User: The target is a DUF86 domain-containing protein from Candidatus Pacearchaeota archaeon: MKFDIDSFKKRYDQCKDKNRYQGVDKDIYRYYFKSSKNDLSKSQDELLSRNLFWSIVALDSSVSQFIHGISIEKSGLRPKSRVCAENLVFAEEFLSEDEYIVIQNIRELRNKAVYDALFRDDLDSSVIKGLMGQLEDIFIKFGVENDW

The starting antibody Fv is: VH: DVQLQESGPSLVKPSQTLSLTCSVTGDLRHIYGWSWIRKFPGNRLEYMGYVMTGGRTVYNPSLKSRISITRDTSKNQYYLDLNSVTTEDTATYYCANRRLEYWGQGTLVTVSA VL: DIVLTQSPATLSVTPGNSVSLSCRASQSVLNLLHWYQQKSHESPRLLIKAGGLLASGIPSRFSGSGSGTDFTLSINSVETEDFGMYFCQQSLLRIPTFGGGTKLEIK

Here is the predicted structure of the unmutated complex.
Amino acid sequence: MKFDIDSFKKRYDQCKDKNRYQGVDKDIYRYYFKSSKNDLSKSQDELLSRNLFWSIVALDSSVSQFIHGISIEKSGLRPKSRVCAENLVFAEEFLSEDEYIVIQNIRELRNKAVYDALFRDDLDSSVIKGLMGQLEDIFIKFGVENDW
Amino acid sequence: DVQLQESGPSLVKPSQTLSLTCSVTGDLRHIYGWSWIRKFPGNRLEYMGYVMTGGRTVYNPSLKSRISITRDTSKNQYYLDLNSVTTEDTATYYCANRRLEYWGQGTLVTVSA
Amino acid sequence: DIVLTQSPATLSVTPGNSVSLSCRASQSVLNLLHWYQQKSHESPRLLIKAGGLLASGIPSRFSGSGSGTDFTLSINSVETEDFGMYFCQQSLLRIPTFGGGTKLEIK
């Protein structure tokens, strides 16, 4: 696996050429950060109840809201898809390789759980808890946990 | 791009507090956390804990309430306090960024009577 | 706690030959496994990130592979500057852990 900013810049340009971004008031990023915090809390609740599938689904939803929020806060652009949101935030270097690795692992784990019913029985609560802790540190770095 | 340097005493008596300073220079724009690691005789590495730029700390449970990591962001300095040391705390102590990409040179601290 | 077990403890090699170092985790760490080199009297140097990403400034003769619990560091055509200690480290947990190390020495 390779983090490649030039590849993100190319895909970001493709998203721009296809009108995949909407200019918005930057201040609405706060609603996205609030939503990402709420989804993280739901992921924590599901983990405590040992509902591992719903925990990872909520965790990935938290990530999605977060990267949309970062895009809006730093660029004033609301992406029209998760893929274009990722291309923007990594091409502009709003997020780093370390954040990309965490985000990719969460997305991949959620996708495996959605597509493979047998894999749902193989979900590991310690892996989800570890990824959740890493996302919590990212949220602290970017001020997601701040009062509104 | 980032340089770290540990400083502090090389000899500490049992039951005392080990206090070290990490001084950091360079391009800190993408550094959001600072950690302490130690290497025991015999090449065993132990991650001790970290402090985030905003002040949040996370400590290795094996150190319980003996450890404190603090910061002075105006001086770009980060501090380790390890209370109630014993000879088993003899190690080389390193500071590093949270990602463990940049490390200081290390400072040997011997705990003996 | 996630225990990382490195093998062998010591590996003797003639410069020019290739070697592989093993790191096994007590539970899955996904791809969140990193490799460090530490030469005598030096600090650790990051070699490989996330199981396979080459760190900045590291020669391409170093490569990493594996995911989950089993990881390998490979050094293709060992050079005299490569001798020293090699450690793996997991970053899945907020408090990472390190392997016990493999000493690479001249045969």

How does it sit?

Expert: All structures and binding effects here are model predictions, not measurements. H: and L: mark the heavy and light chains, each numbered sequentially; target residues have no prefix.

The Fv covers a largely helical surface. L:L30 and L:L92 rest on hydrophobic V127 and L131, while H:R56, H:R98 and L:R94 form salt bridges with D137. H:R99 and L:K49 pair with another acidic patch, D98 and E97.

User: What about Y to N at position H:32 with R to Y at position H:99?

Expert: H:Y32 lies against K141, and H:R99 pairs with D98. The predicted effect is strongly negative. No reliable pose emerges, and neither swap can be blamed alone.

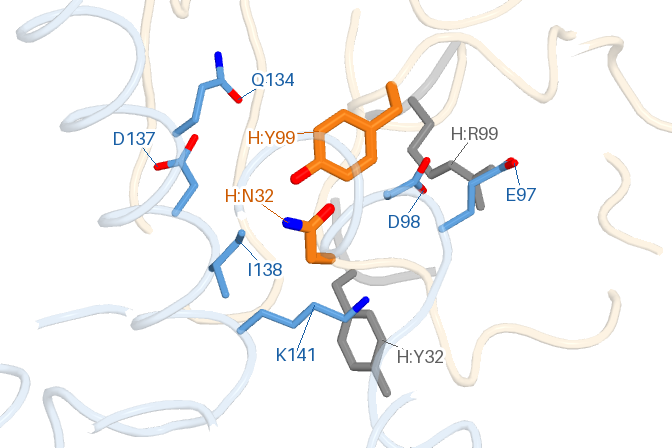
The swaps to H:N32 and H:Y99 near D98 and K141, with old side chains gray, new ones orange and target residues blue. Dashes in these pictures mark polar contacts in a single prediction; only those that persist from model to model count as bonds in the text.

User: And S to D at position L:91?

Expert: The serine's backbone hydrogen-bonds to Q134. The swap is computed to be neutral and is not kept. That bond survives, probably because it needs no particular side chain, while H:R99 trades D98 for Q134.

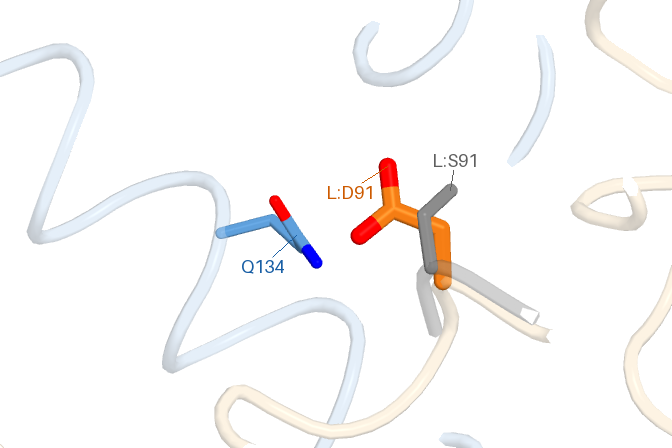
The swap to L:D91 beside Q134.

User: R to D at position H:99 with R to Y at position L:94?

Expert: H:R99 pairs with D98; L:R94 contacts G133 and bridges to E136 and D137. This is predicted to be very harmful. The pose becomes uncertain, plausibly because two positive charges vanish and a negative one arrives at an acidic surface.

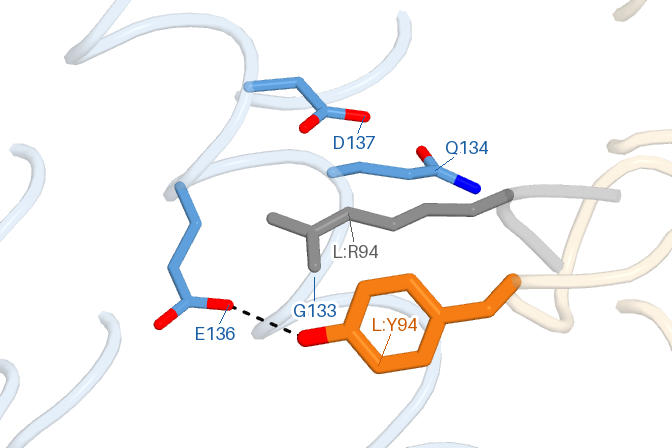
The swap to L:Y94 near G133, E136 and D137.

User: L to S at position L:30?

Expert: The leucine nestles against N105, V127 and L131. Serine is computed to be highly unfavorable. There is no dependable pose; a small polar group probably cannot cover this patch.

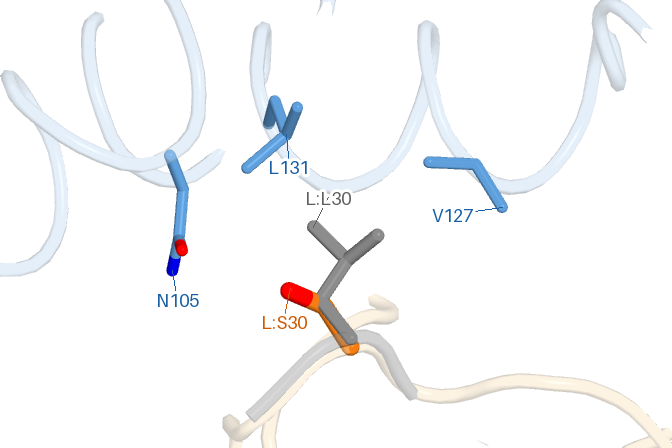
The swap to L:S30 with N105, V127 and L131.

User: Y to R at position H:50 with M to R at position H:52?

Expert: H:Y50 hydrogen-bonds to D137, which H:M52 grazes. The predicted effect is sharply negative, leaving the placement unresolved. Two more arginines may crowd an aspartate that already has three.

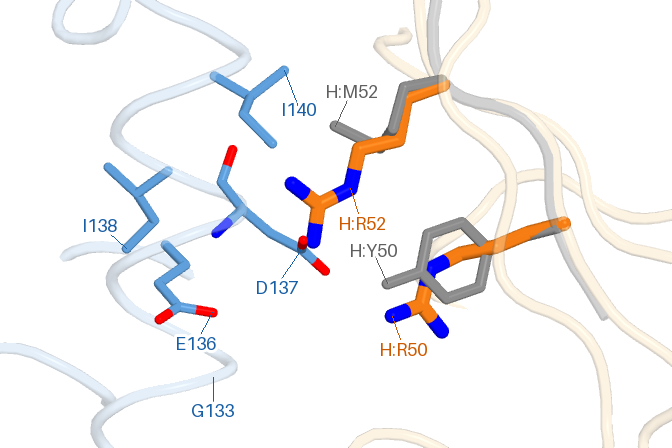
The swaps to H:R50 and H:R52 near D137 and I140, overlaid on the earlier design's pose.

User: R to Y at position H:99 with N to T at position L:31?

Expert: H:R99 pairs with D98, and L:N31 hydrogen-bonds to N105. The predicted effect is strongly positive, making this the best design so far, and both swaps carry forward. H:Y99 rests on D98. L:T31 touches M1 and bonds to N105 through both backbone and side chain. Nearby, L:K49 gains a salt bridge to D98, and L:L53 meets E97 and I101. The light chain may be seating more closely, though this comparison cannot divide the credit.

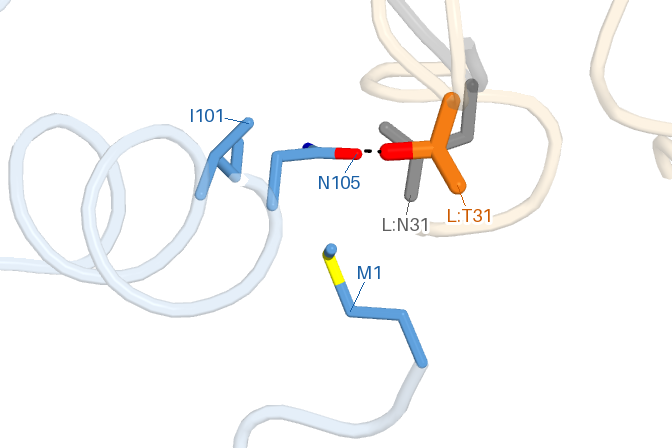
The swap to L:T31 with M1, I101 and N105.

User: What does L to N at position L:92 do?

Expert: The leucine covers V127, G130 and L131, and its backbone bonds to Q134. Asparagine is predicted to be very harmful. No trustworthy pose remains, suggesting that an amide is a poor substitute on this nonpolar surface.

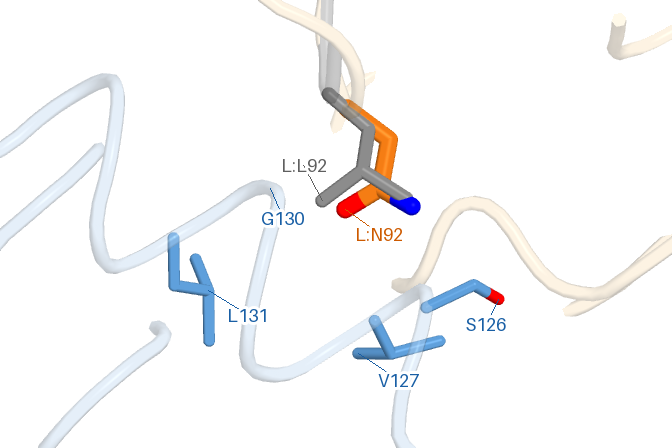
The swap to L:N92 near V127, G130 and L131, overlaid on the earlier design's pose.

User: V to Y at position H:58?

Expert: The valine has no consistent target contact. The swap is predicted to be harmless, but is not adopted. Tyrosine only brushes D137, probably too lightly to matter.

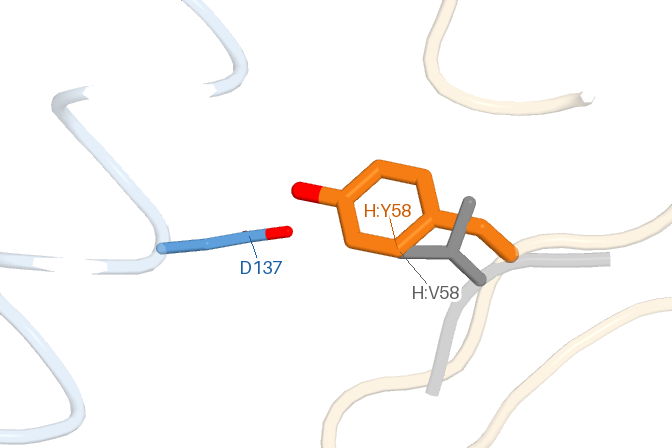
The swap to H:Y58 near D137.

User: M to I at position H:52?

Expert: The methionine skims D137 and I140. The predicted effect is negligible, so methionine stays. Isoleucine settles against I140, and light-chain contacts with N105 and I101 appear, without evident benefit.

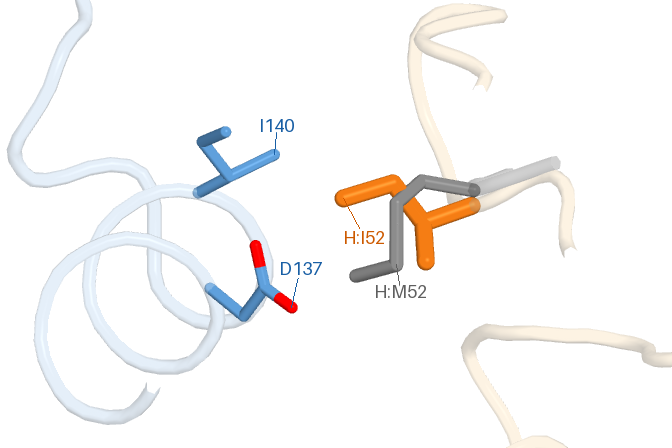
The swap to H:I52 with D137 and I140.

User: T to N at position L:31 with R to H at position L:94?

Expert: L:T31 engages M1 and N105; L:R94 engages G133, E136 and D137. This variant is computed to be much less favorable than the best design so far. Asparagine keeps a bond to N105 but loses the backbone bond and M1. Histidine holds G133 but, being shorter and mostly uncharged, forms no salt bridges. Either loss could matter, despite H:R56 regaining D137.

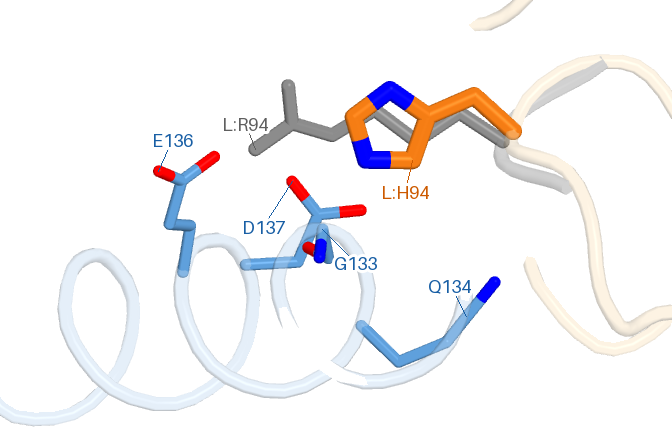
The swap to L:H94 with G133, E136 and D137.

User: Y to N at position H:32 alone?

Expert: The tyrosine leans on K141. Replacing it is predicted to be harmless, though the swap is not kept. Asparagine still reaches K141. This variant differs from the very unfavorable first one only in having L:T31, which points to a substantial contribution from that threonine.

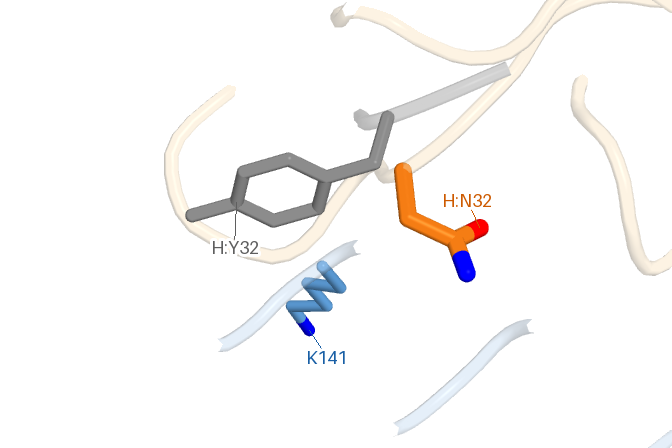
The swap to H:N32 beside K141.

User: Y to E at position H:32 with L to I at position L:30?

Expert: H:Y32 touches K141, and L:L30 touches N105, V127 and L131. Together the swaps have a strongly negative predicted effect, with no settled pose. Isoleucine branches closer to the backbone and may fit poorly, but the glutamate could also be responsible.

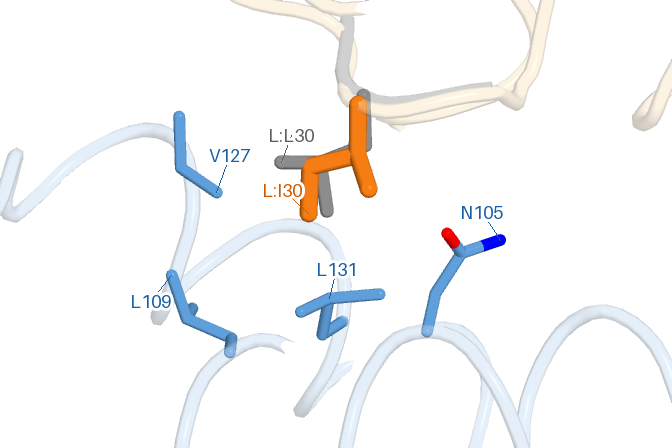
The swap to L:I30 among N105, L109, V127 and L131.

User: R to T at position H:56 with Y to K at position H:99?

Expert: H:R56 rests on I140 and H:Y99 on D98. The pair is computed to be highly unfavorable. Both replacements keep those partners, so the contacts do not explain the drop.

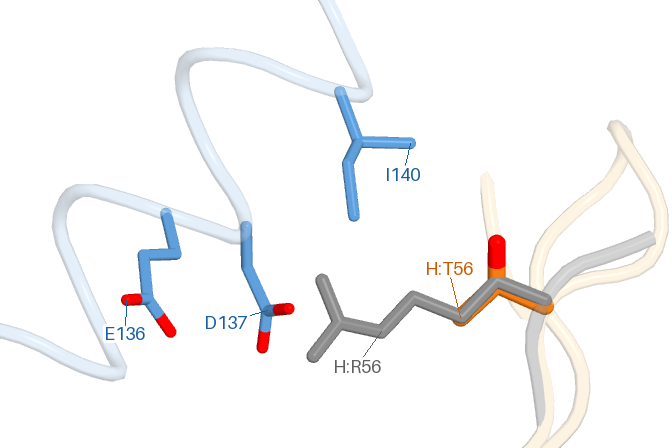
The swap to H:T56 near E136, D137 and I140.

User: L to T at position L:30?

Expert: The leucine spans N105, V127 and L131. Threonine is predicted to be very harmful, and the pose is again uncertain. Like serine, it probably lacks the reach and nonpolar surface needed here.

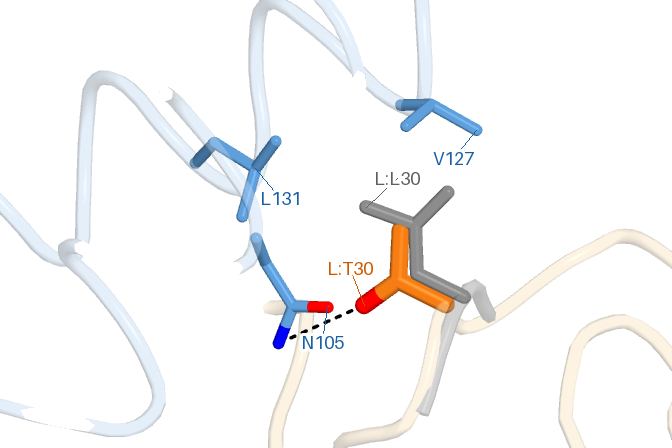
The swap to L:T30 with N105, V127 and L131.

User: R to K at position H:98?

Expert: The arginine forms a salt bridge with D137. Lysine is predicted to be helpful and joins the best design so far. It keeps the bridge and also presses against D137, while L:L32 meets N105 and L:K49 meets I101. Its smaller charged tip may allow a closer fit.

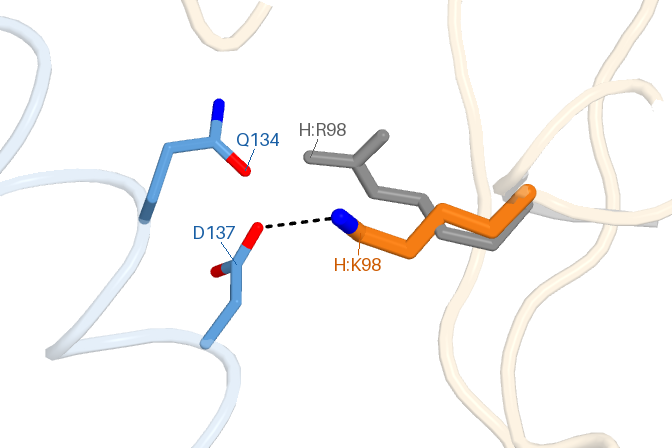
The swap to H:K98 with Q134 and D137.

User: In that background, Y to N at position H:32?

Expert: The tyrosine still lies against K141. The computed effect is neutral, and tyrosine remains. Asparagine keeps the contact and adds a hydrogen bond to K141, perhaps just offsetting the lost ring.

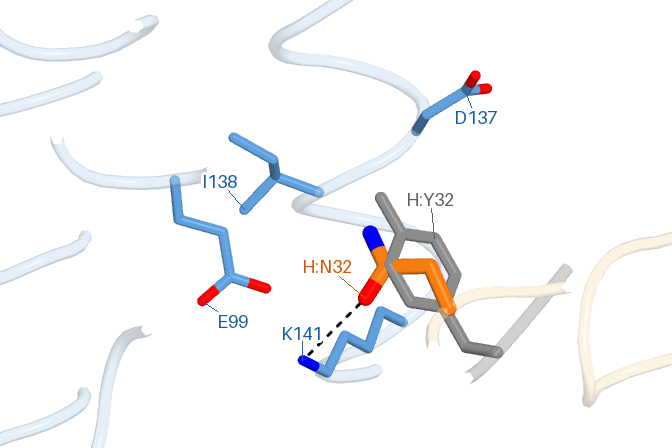
The swap to H:N32 near E99, I138 and K141.

User: G to N at position H:54 with L to M at position L:53?

Expert: H:G54 makes no lasting contact; L:L53 touches M1, K2, E97 and I101. The pair is predicted to be harmless, but neither swap is retained. Asparagine reaches I140, and methionine exchanges K2 for F3, suggesting some latitude at these sites.

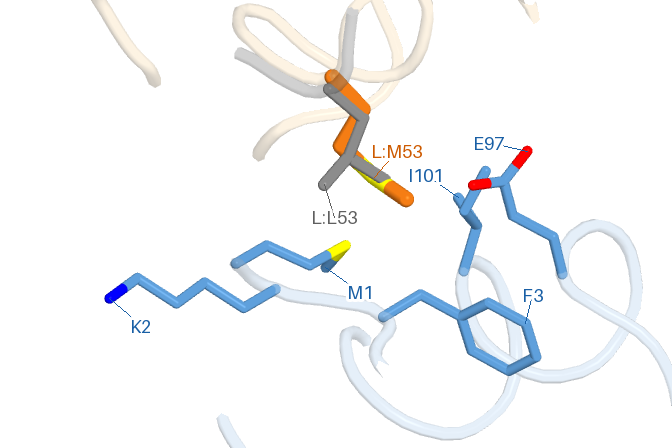
The swap to L:M53 with M1, K2, F3, E97 and I101.

User: Which design is best overall?

Expert: The one carrying H:K98, H:Y99 and L:T31, computed to be far more favorable than the start, with a confidently predicted interface: VH: DVQLQESGPSLVKPSQTLSLTCSVTGDLRHIYGWSWIRKFPGNRLEYMGYVMTGGRTVYNPSLKSRISITRDTSKNQYYLDLNSVTTEDTATYYCANKYLEYWGQGTLVTVSA VL: DIVLTQSPATLSVTPGNSVSLSCRASQSVLTLLHWYQQKSHESPRLLIKAGGLLASGIPSRFSGSGSGTDFTLSINSVETEDFGMYFCQQSLLRIPTFGGGTKLEIK

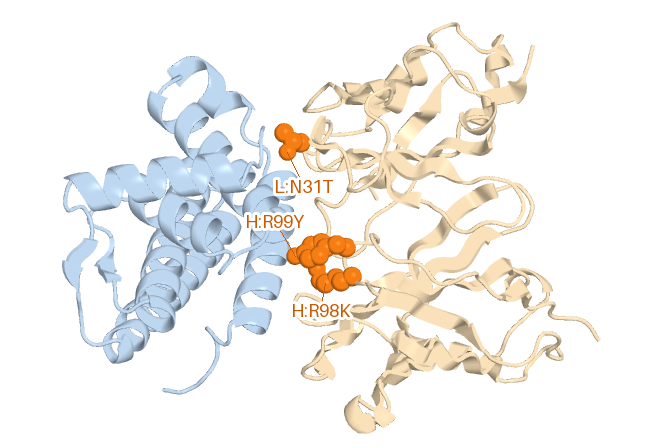
The whole final complex, target pale blue and binder pale orange, with side chains changed from the start as orange spheres.

User: What does this target want from a binder?

Expert: The predictions favor leucines at L:30 and L:92 over V127 and L131, with threonine at L:31 hydrogen-bonding to N105. They favor well-placed positive charges at the acidic patches: lysine at H:98 for D137, with L:R94 retained at E136 and D137, and the unvaried L:K49 at E97 and D98. Tyrosine at H:99 belongs to the preferred combination, although its own contribution is not isolated.

There is some freedom at H:32, H:52, H:54, H:58, L:53 and L:91. The predictions argue against small polar replacements for the two leucines, adding arginines at H:50 and H:52 together, and combinations that remove L:R94.